Swapping side chains on a minibinder for a MarR-type protein

The target, an HTH MarR-type domain-containing protein: MKTNGGFLVTKIKQLGDRIFEKILGEKNIDAFNGAQGRILYVLWQKDGIPIKSLSEKCGLAITSLTTMLERMENHGLISRVQAETDKRKTLLYLTEKSRSLKSEYDAVSEKMSAIYYEGFSDKEVTQFEHYLERIRKNLEARQGT

The starting binder, 63 residues long: SSSLDVSPRDRFFLFQFEAYLIRRAARESPELRREAAEEAVRFFRNGLGDDEAADEIRRRFLQ

The predicted pose of the binder on its target:
């Protein structure tokens, strides 16, 4: 039997990347640029953390992080609070503005999914992703040799 | 723990987002492409503890 699955997967990936880029351009989401987006993503998981912890999780040197955090604080995205008993320990908190940006972040992912599966029933999506998972497992089994 | 607990959906989105940023930087210059790619590698490796994704970024954008 002749199959087109490999070609289709390649085309779907290429088209998906282009559509994703278009969605990001249309939303004009400056908060997700580079290091700023990574900092927000880390803080969305848990805020009130020290600068050293954020530096480690973002993979940014403390000097680079400090510059970026000053900019983000000036734009109302974070608050820096010195610990009351240890002024060497600066803790980083999200603002209400940056918490609301989480929904915009999630909406991009949800929009991509909606475009991808337009016209599919839930049953069709479930079955299709089950087939994709079987292919993934077959390919992973070959990586160990 | 030192690494983030990130869902598979979020890992996929973050990877696509970083790839988008690297491609956008590449339109400006090879130097900006390399800088964006190296930042993405550090984020996946150090922040997410995802060596496979970090290695994939290196293979796609830094070789």
């Amino acid at each position: 039997m002749k199959t087109n699955g490999g070609f289709l997967v390649t085309k779907i990936k290429q088209l998906g990347d282009r559509i994703f880029e278009k969605i990001l351009g249309e939303k004009n989401i400056d908060a997700f640029n580079g290091a700023q987006g990574r900092i927000l993503y880390v803080l969305w998981q848990k805020d009130g953390i020290p600068i050293k912890s954020l530096s480690e999780k973002c993979g940014l040197a403390i000097t680079s992080l400090t510059t970026m955090l000053e900019r983000m604080e000036n734009h109302g995205l974070i608050s820096r609070v010195q610990a009351e008993t240890d002024k060497r320990k600066t803790l980083l908190y999200l603002t209400e503005k940056s918490r609301s940006l989480k929904s915009e972040y999630d909406a991009v992912s949800e929009k991509m999914s909606a475009i991808y599966y337009e016209g599919f029933s839930d049953k069709e999506v479930t079955q299709f992703e089950h087939y994709l998972e079987r292919i993934r497992k077959n390919l992973e089994a070959r990586q160990g040799t | 723990s030192s690494s983030l607990d990130v869902s598979p959906r979020d890992r996929f989105f973050l990877f696509q987002f970083e790839a988008y940023l690297i491609r956008r930087a590449a339109r400006e210059s090879p130097e900006l492409r390399r800088e964006a790619a190296e930042e993405a590698v550090r984020f996946f490796r150090n922040g997410l503890g995802d060596d496979e994704a970090a290695d994939e970024i290196r293979r796609r954008f830094l070789q």

The site combined a hydrophobic patch (target F20, L24, F32, Y105 and V108) with Y41 and charged residues such as D17, E21 and R38. The binder met it mainly through its opening loop and first two helices. All structures and binding changes here were predicted by computation, and none was checked by measurement.

The first mutant carried F13->Y, L14->T and Y20->L, and predicted binding worsened sharply. Binder F13 had rested in the hydrophobic patch, L14 against target Y41, and Y20 against target E21 and L24. Adding hydroxyls and removing a ring may have spoiled these contacts, but no reliable pose emerged to show it.

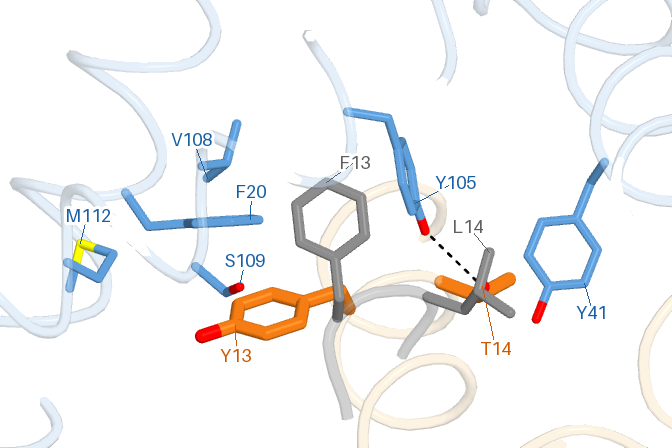
F13->Y and L14->T near target F20, Y41 and Y105, with old side chains gray, new ones orange and target residues blue. Throughout, dashed lines are the polar contacts of just the one model drawn; the text goes by what most predictions agree on, which may be fewer bonds.

The swap V6->A was predicted to stabilize binding, and this mutant became the working design. Alanine kept the loop's contact with target Y41, while binder L21 reached target G34 and binder E39 reached target L60. The smaller side chain perhaps let the binder settle closer.

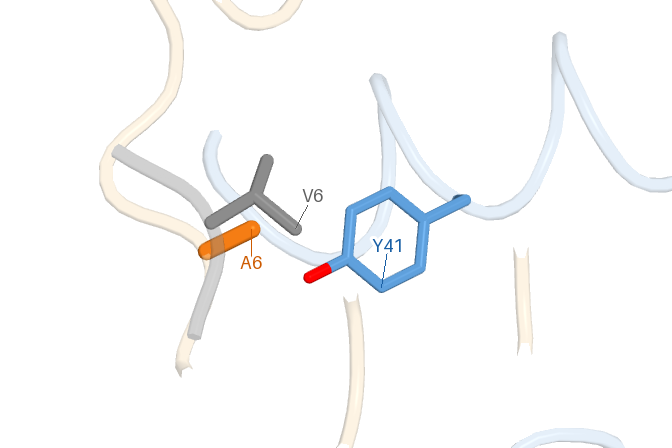
V6->A beside target Y41.

With A6->V, R23->M and R42->F, the binder was expected to bind much worse. No dependable pose was found. The mutant restored the bulkier valine, removed an arginine that only grazed the target, and gave up binder R42's hydrogen bond to the target's G59 backbone, which phenylalanine's side chain cannot make.

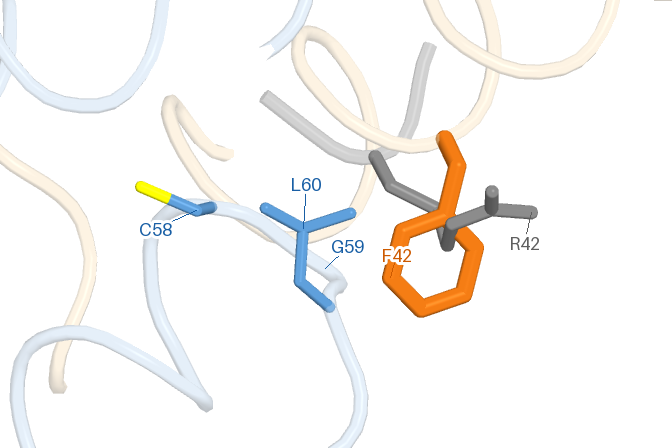
R42->F near target C58, G59 and L60.

The F13->M, E18->Q and L21->F mutant was a better predicted binder than the working design, and replaced it. In the first helix, flexible M13 kept the old ring's contacts with target F20, Y105, V108 and S109. Q18 traded a salt bridge with target R38 for hydrogen bonds to R38 and the G34 backbone, while F21 added target N33. Any of these could have helped.

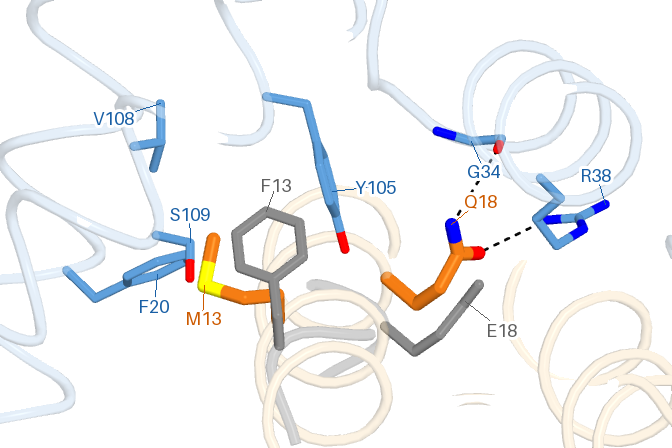
F13->M and E18->Q with target F20, G34, R38 and Y105.

Adopting D10->W, Y20->W and R23->V was predicted to loosen the hold greatly. Binder D10 had hydrogen-bonded to target Y41, Y20 had lain along target E21, L24 and G25, and R23 had paired with E21. Lost polar partners or crowding by tryptophan might explain it, though the mutant could not be placed reliably.

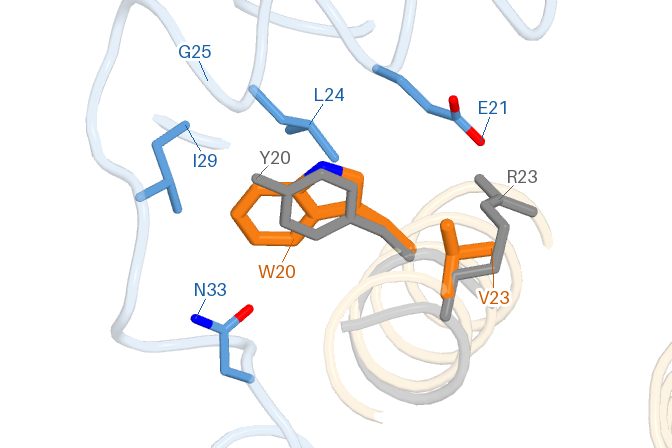
Y20->W and R23->V near target E21, L24 and G25.

Relative to the working design, Q16->K was modelled as binding about equally well and was not kept. Lysine preserved the contact with target F20 and added a salt bridge to target D17. The cost of stripping water from the charges may have cancelled the attraction.

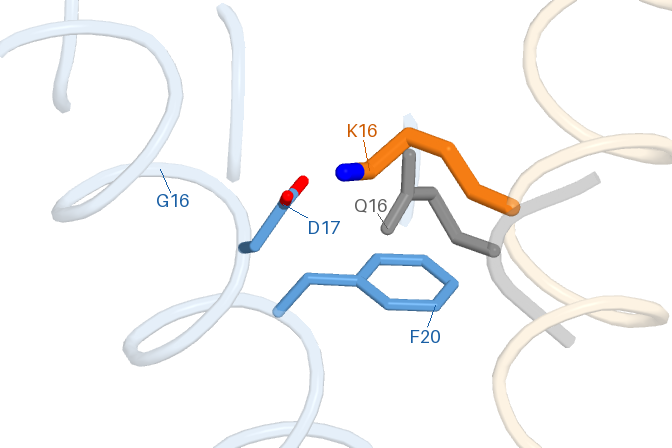
Q16->K beside target D17 and F20.

For D10->E with E39->Q, the computed verdict was worse binding. The longer E10 lost the hydrogen bond to target Y41, and binder A6 also lost that ring. In the second helix, Q39 reduced a salt bridge with target R38 to a hydrogen bond. Either reach or charge could have been responsible.

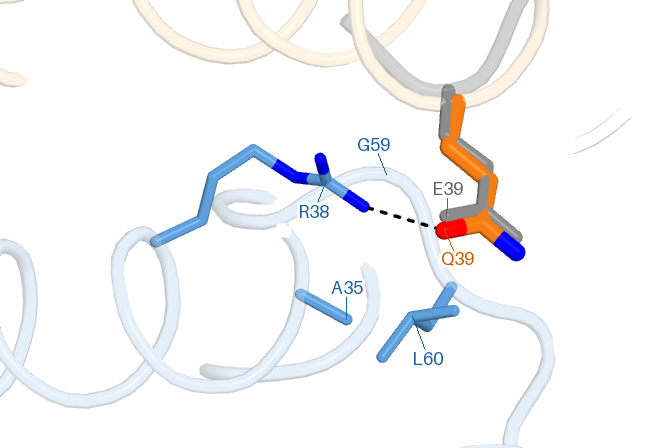
E39->Q near target R38 and L60.

Combining R9->I, F17->W and Y20->K was predicted to be strongly destabilizing for binding. Binder R9 had only skimmed the target, but F17 had nestled among target L24, I29, F32 and Y105, with Y20 alongside. Enlarging one ring and replacing the other with a charge plausibly disrupted that fit, although no credible pose was available.

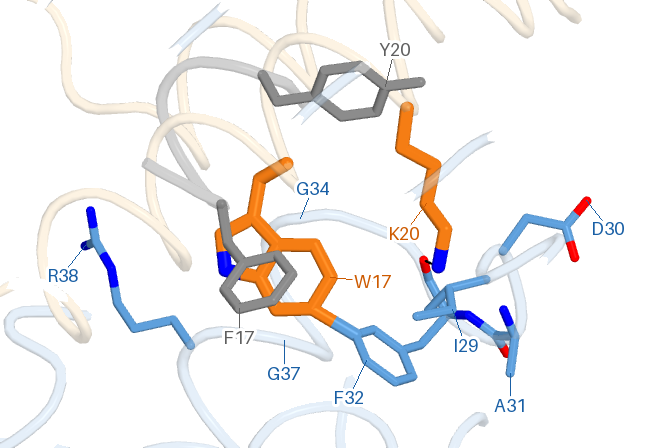
F17->W and Y20->K with target I29, F32 and R38.

With F21->R alone, the binder was expected to bind far worse, and its placement became uncertain. The phenylalanine had covered target N33 and G34. Arginine replaced that flat, nonpolar face with a positive charge, which nearby target R38 may have repelled.

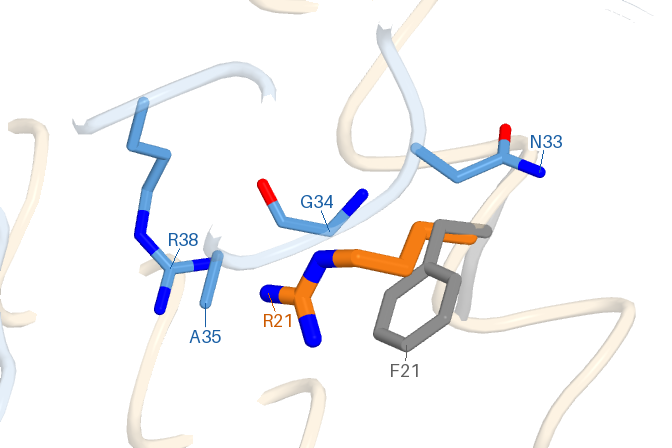
F21->R laid onto the earlier pose, near target N33, G34 and R38.

The S2->Q, S3->P and A19->T mutant was a better predicted binder and became the working design. Binder Q2 kept the backbone hydrogen bond to target K57, and positions 3 and 19 made no lasting target contact before or after. Proline might have stiffened the loop, but the contacts did not explain the gain.

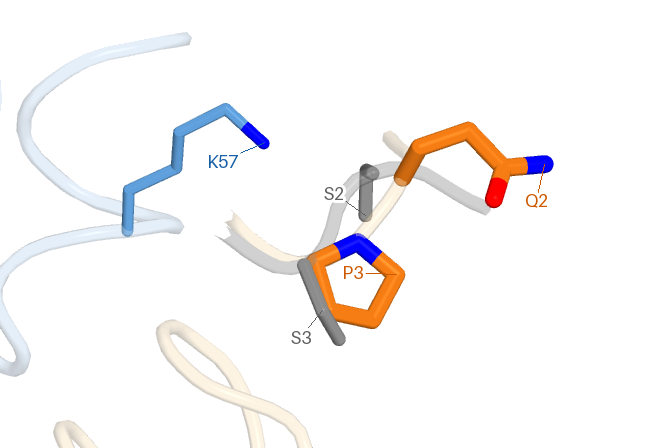
S2->Q and S3->P near target K57.

With Y20->E, E39->K and F43->H adopted, the target was expected to be held far more weakly. No trustworthy pose remained. Binder Y20 had touched target E21, and E39 had paired with target R38, so both swaps risked bringing like charges together. Histidine also made position 43 more polar where phenylalanine had leaned on target R38 and C58.

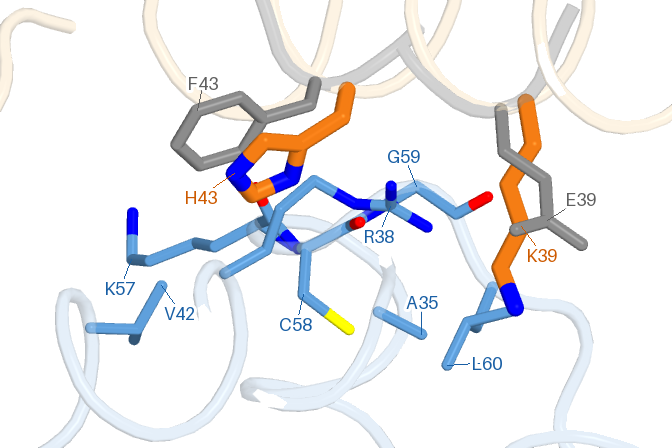
F43->H and E39->K laid onto the earlier pose, near target R38 and C58.

Compared with the working design, F17->W, R23->S and R42->H probably bound much worse, by prediction. Binder W17 touched more of the hydrophobic patch and H42 kept the hydrogen bond to target G59. However, S23 lost the salt bridge to target E21, and binder L4 left target Q45. Wider contact had not guaranteed a better fit.

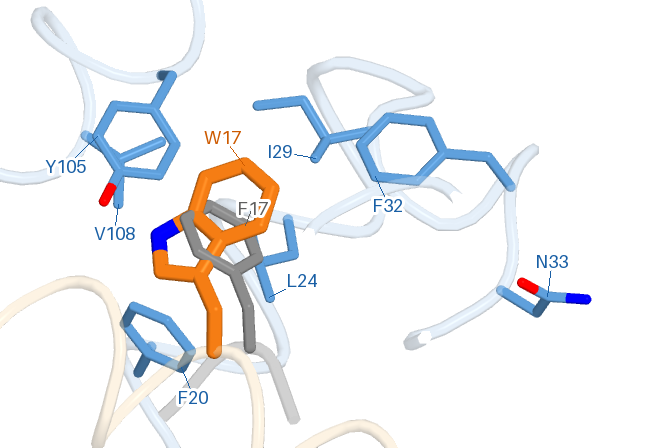
F17->W among target F20, L24, I29, F32 and Y105.

Under E38->R and V41->I, predicted binding held steady, and the working design stayed. Neither of these positions in the binder's second helix had a persistent target contact before or after, which may be why even a charge reversal was tolerated.

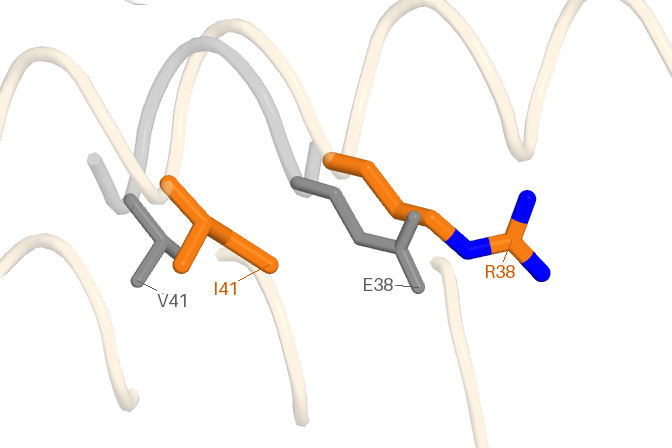
E38->R and V41->I, with no target residue close enough to draw.

The pair L32->A and E52->D was computed to stabilize binding and was carried forward. These positions, in the binder's second and third helices, lay away from the target. Elsewhere, binder Y20 and F21 gained target I29, while F21 left target G34 and binder Q16 lost a hydrogen bond to target D17. Any benefit was presumably indirect.

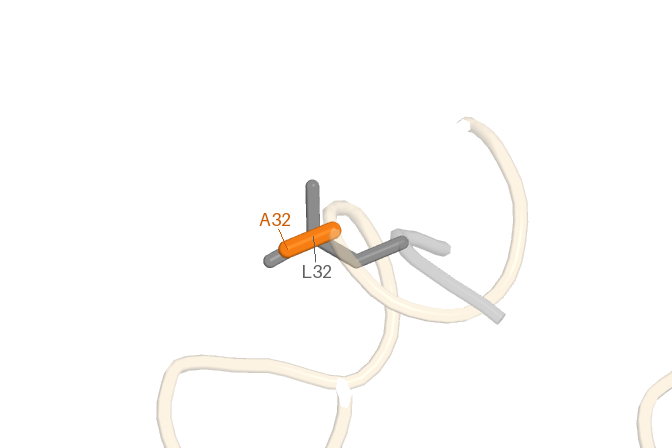
L32->A, with no target residue close enough to draw.

Given A6->I and F43->Y, the binder was predicted to bind much worse. The pose shifted, and binder Y43 lay against target F32, G34 and G37 instead of R38 and C58. Binder I6 still touched target Y41, but the loop lost target Q45 and K57. Extra bulk at position 6 would fit the earlier valine results, though the new hydroxyl could also have mattered.

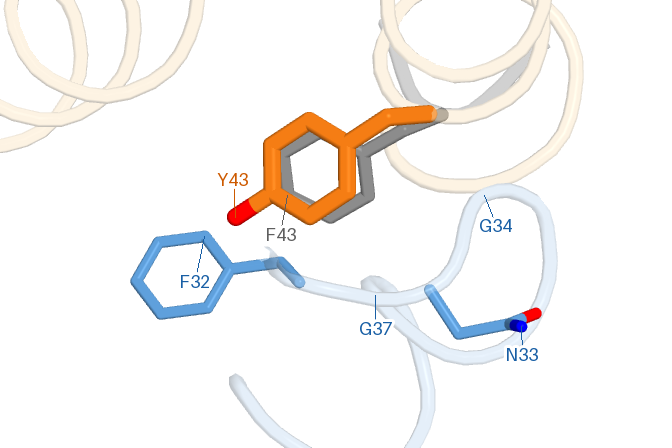
F43->Y near target F32, G34 and G37, with the old binder laid onto the new pose.

The S1->H and Y20->F mutant was a worse predicted binder than the working design. Binder H1 made fuller contact with target E56, but binder L4 lost target Q45. Without its hydroxyl, the ring at position 20 kept target E21 and L24 but lost G25 and I29, suggesting that tyrosine's reach was useful.

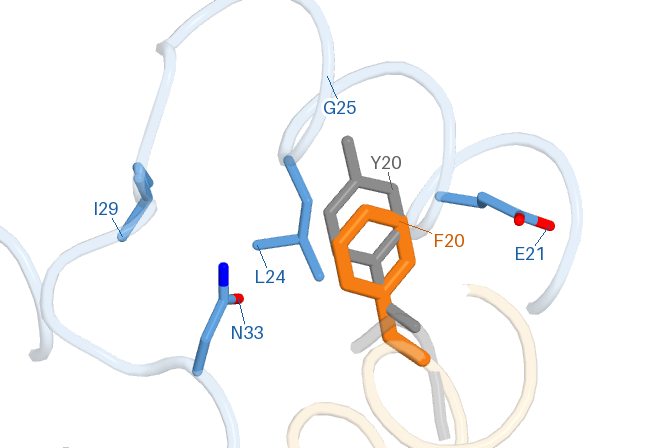
Y20->F near target E21, L24, G25 and I29.

Adopting R9->F, Y20->L and A40->R was expected to weaken the hold considerably. Binder F9 touched target S109 without arginine's hydrogen bond, and L20 merely brushed target E21, giving up the tyrosine's broad contact. Binder R40 placed a positive charge near target R38. Each was a plausible liability.

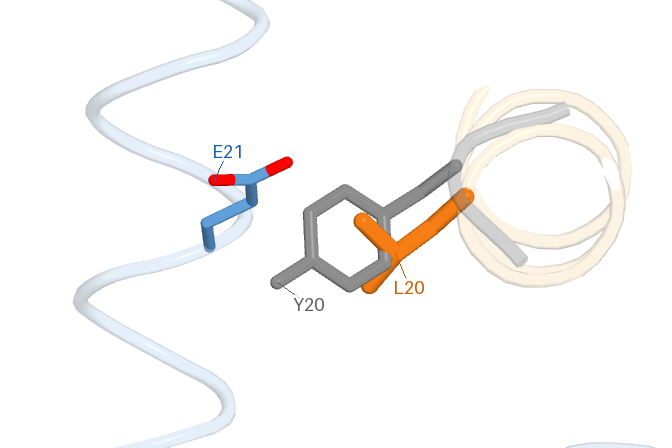
Y20->L near target E21, with the old binder laid onto the new pose.

Relative to the working design, Q16->R with F21->I was modelled as binding far worse. Binder R16 gained a salt bridge to target D17 and a hydrogen bond to the G16 backbone. Binder I21 lost target I29 and F32, and binder F17 and Y20 also left I29. Since lysine at 16 had been neutral, the missing ring was the likelier cause, though this was not isolated.

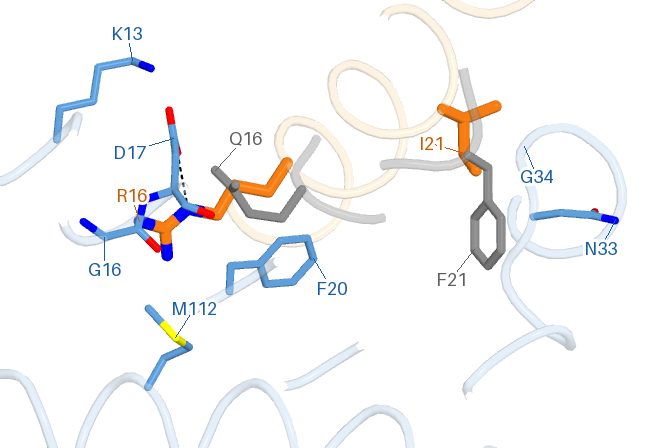
Q16->R and F21->I with target G16, D17, F20, N33 and G34.

The best design overall carried V6->A, F13->M, E18->Q, L21->F, S2->Q, S3->P, A19->T, L32->A and E52->D. It was predicted to bind far better than the start, with a confidently modelled interface.

Its sequence: SQPLDASPRDRFMLFQFQTYFIRRAARESPEARREAAEEAVRFFRNGLGDDDAADEIRRRFLQ

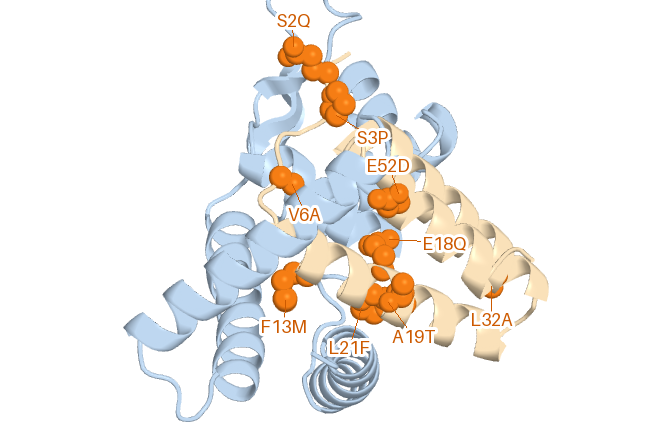
The final complex, with the target pale blue, the binder pale orange and side chains that differ from the start as orange spheres.

The predictions favored a nonpolar face on the binder's first helix, with M13 and F17 in the target's hydrophobic patch and the rings of Y20 and F21 reaching target I29. Around target Y41 they favored a small residue at binder position 6, leucines at 4 and 14, and a short, hydrogen-bonding aspartate at 10. Target R38 was best served by the binder's polar Q18, acidic E39 and aromatic F43. Binder R9, R23 and R42 supplied polar links to target S109, E21 and the G59 backbone.

The predictions disfavored larger residues at binder position 6, arginine at 21 and, less certainly, tryptophan at 17 or new positive charge near target R38. Every mutant that replaced binder Y20 fared worse, and a positive charge at 16 brought no evident gain. Because most swaps came in groups, only the preferences for alanine over valine at 6 and phenylalanine over arginine at 21 were shown in isolation.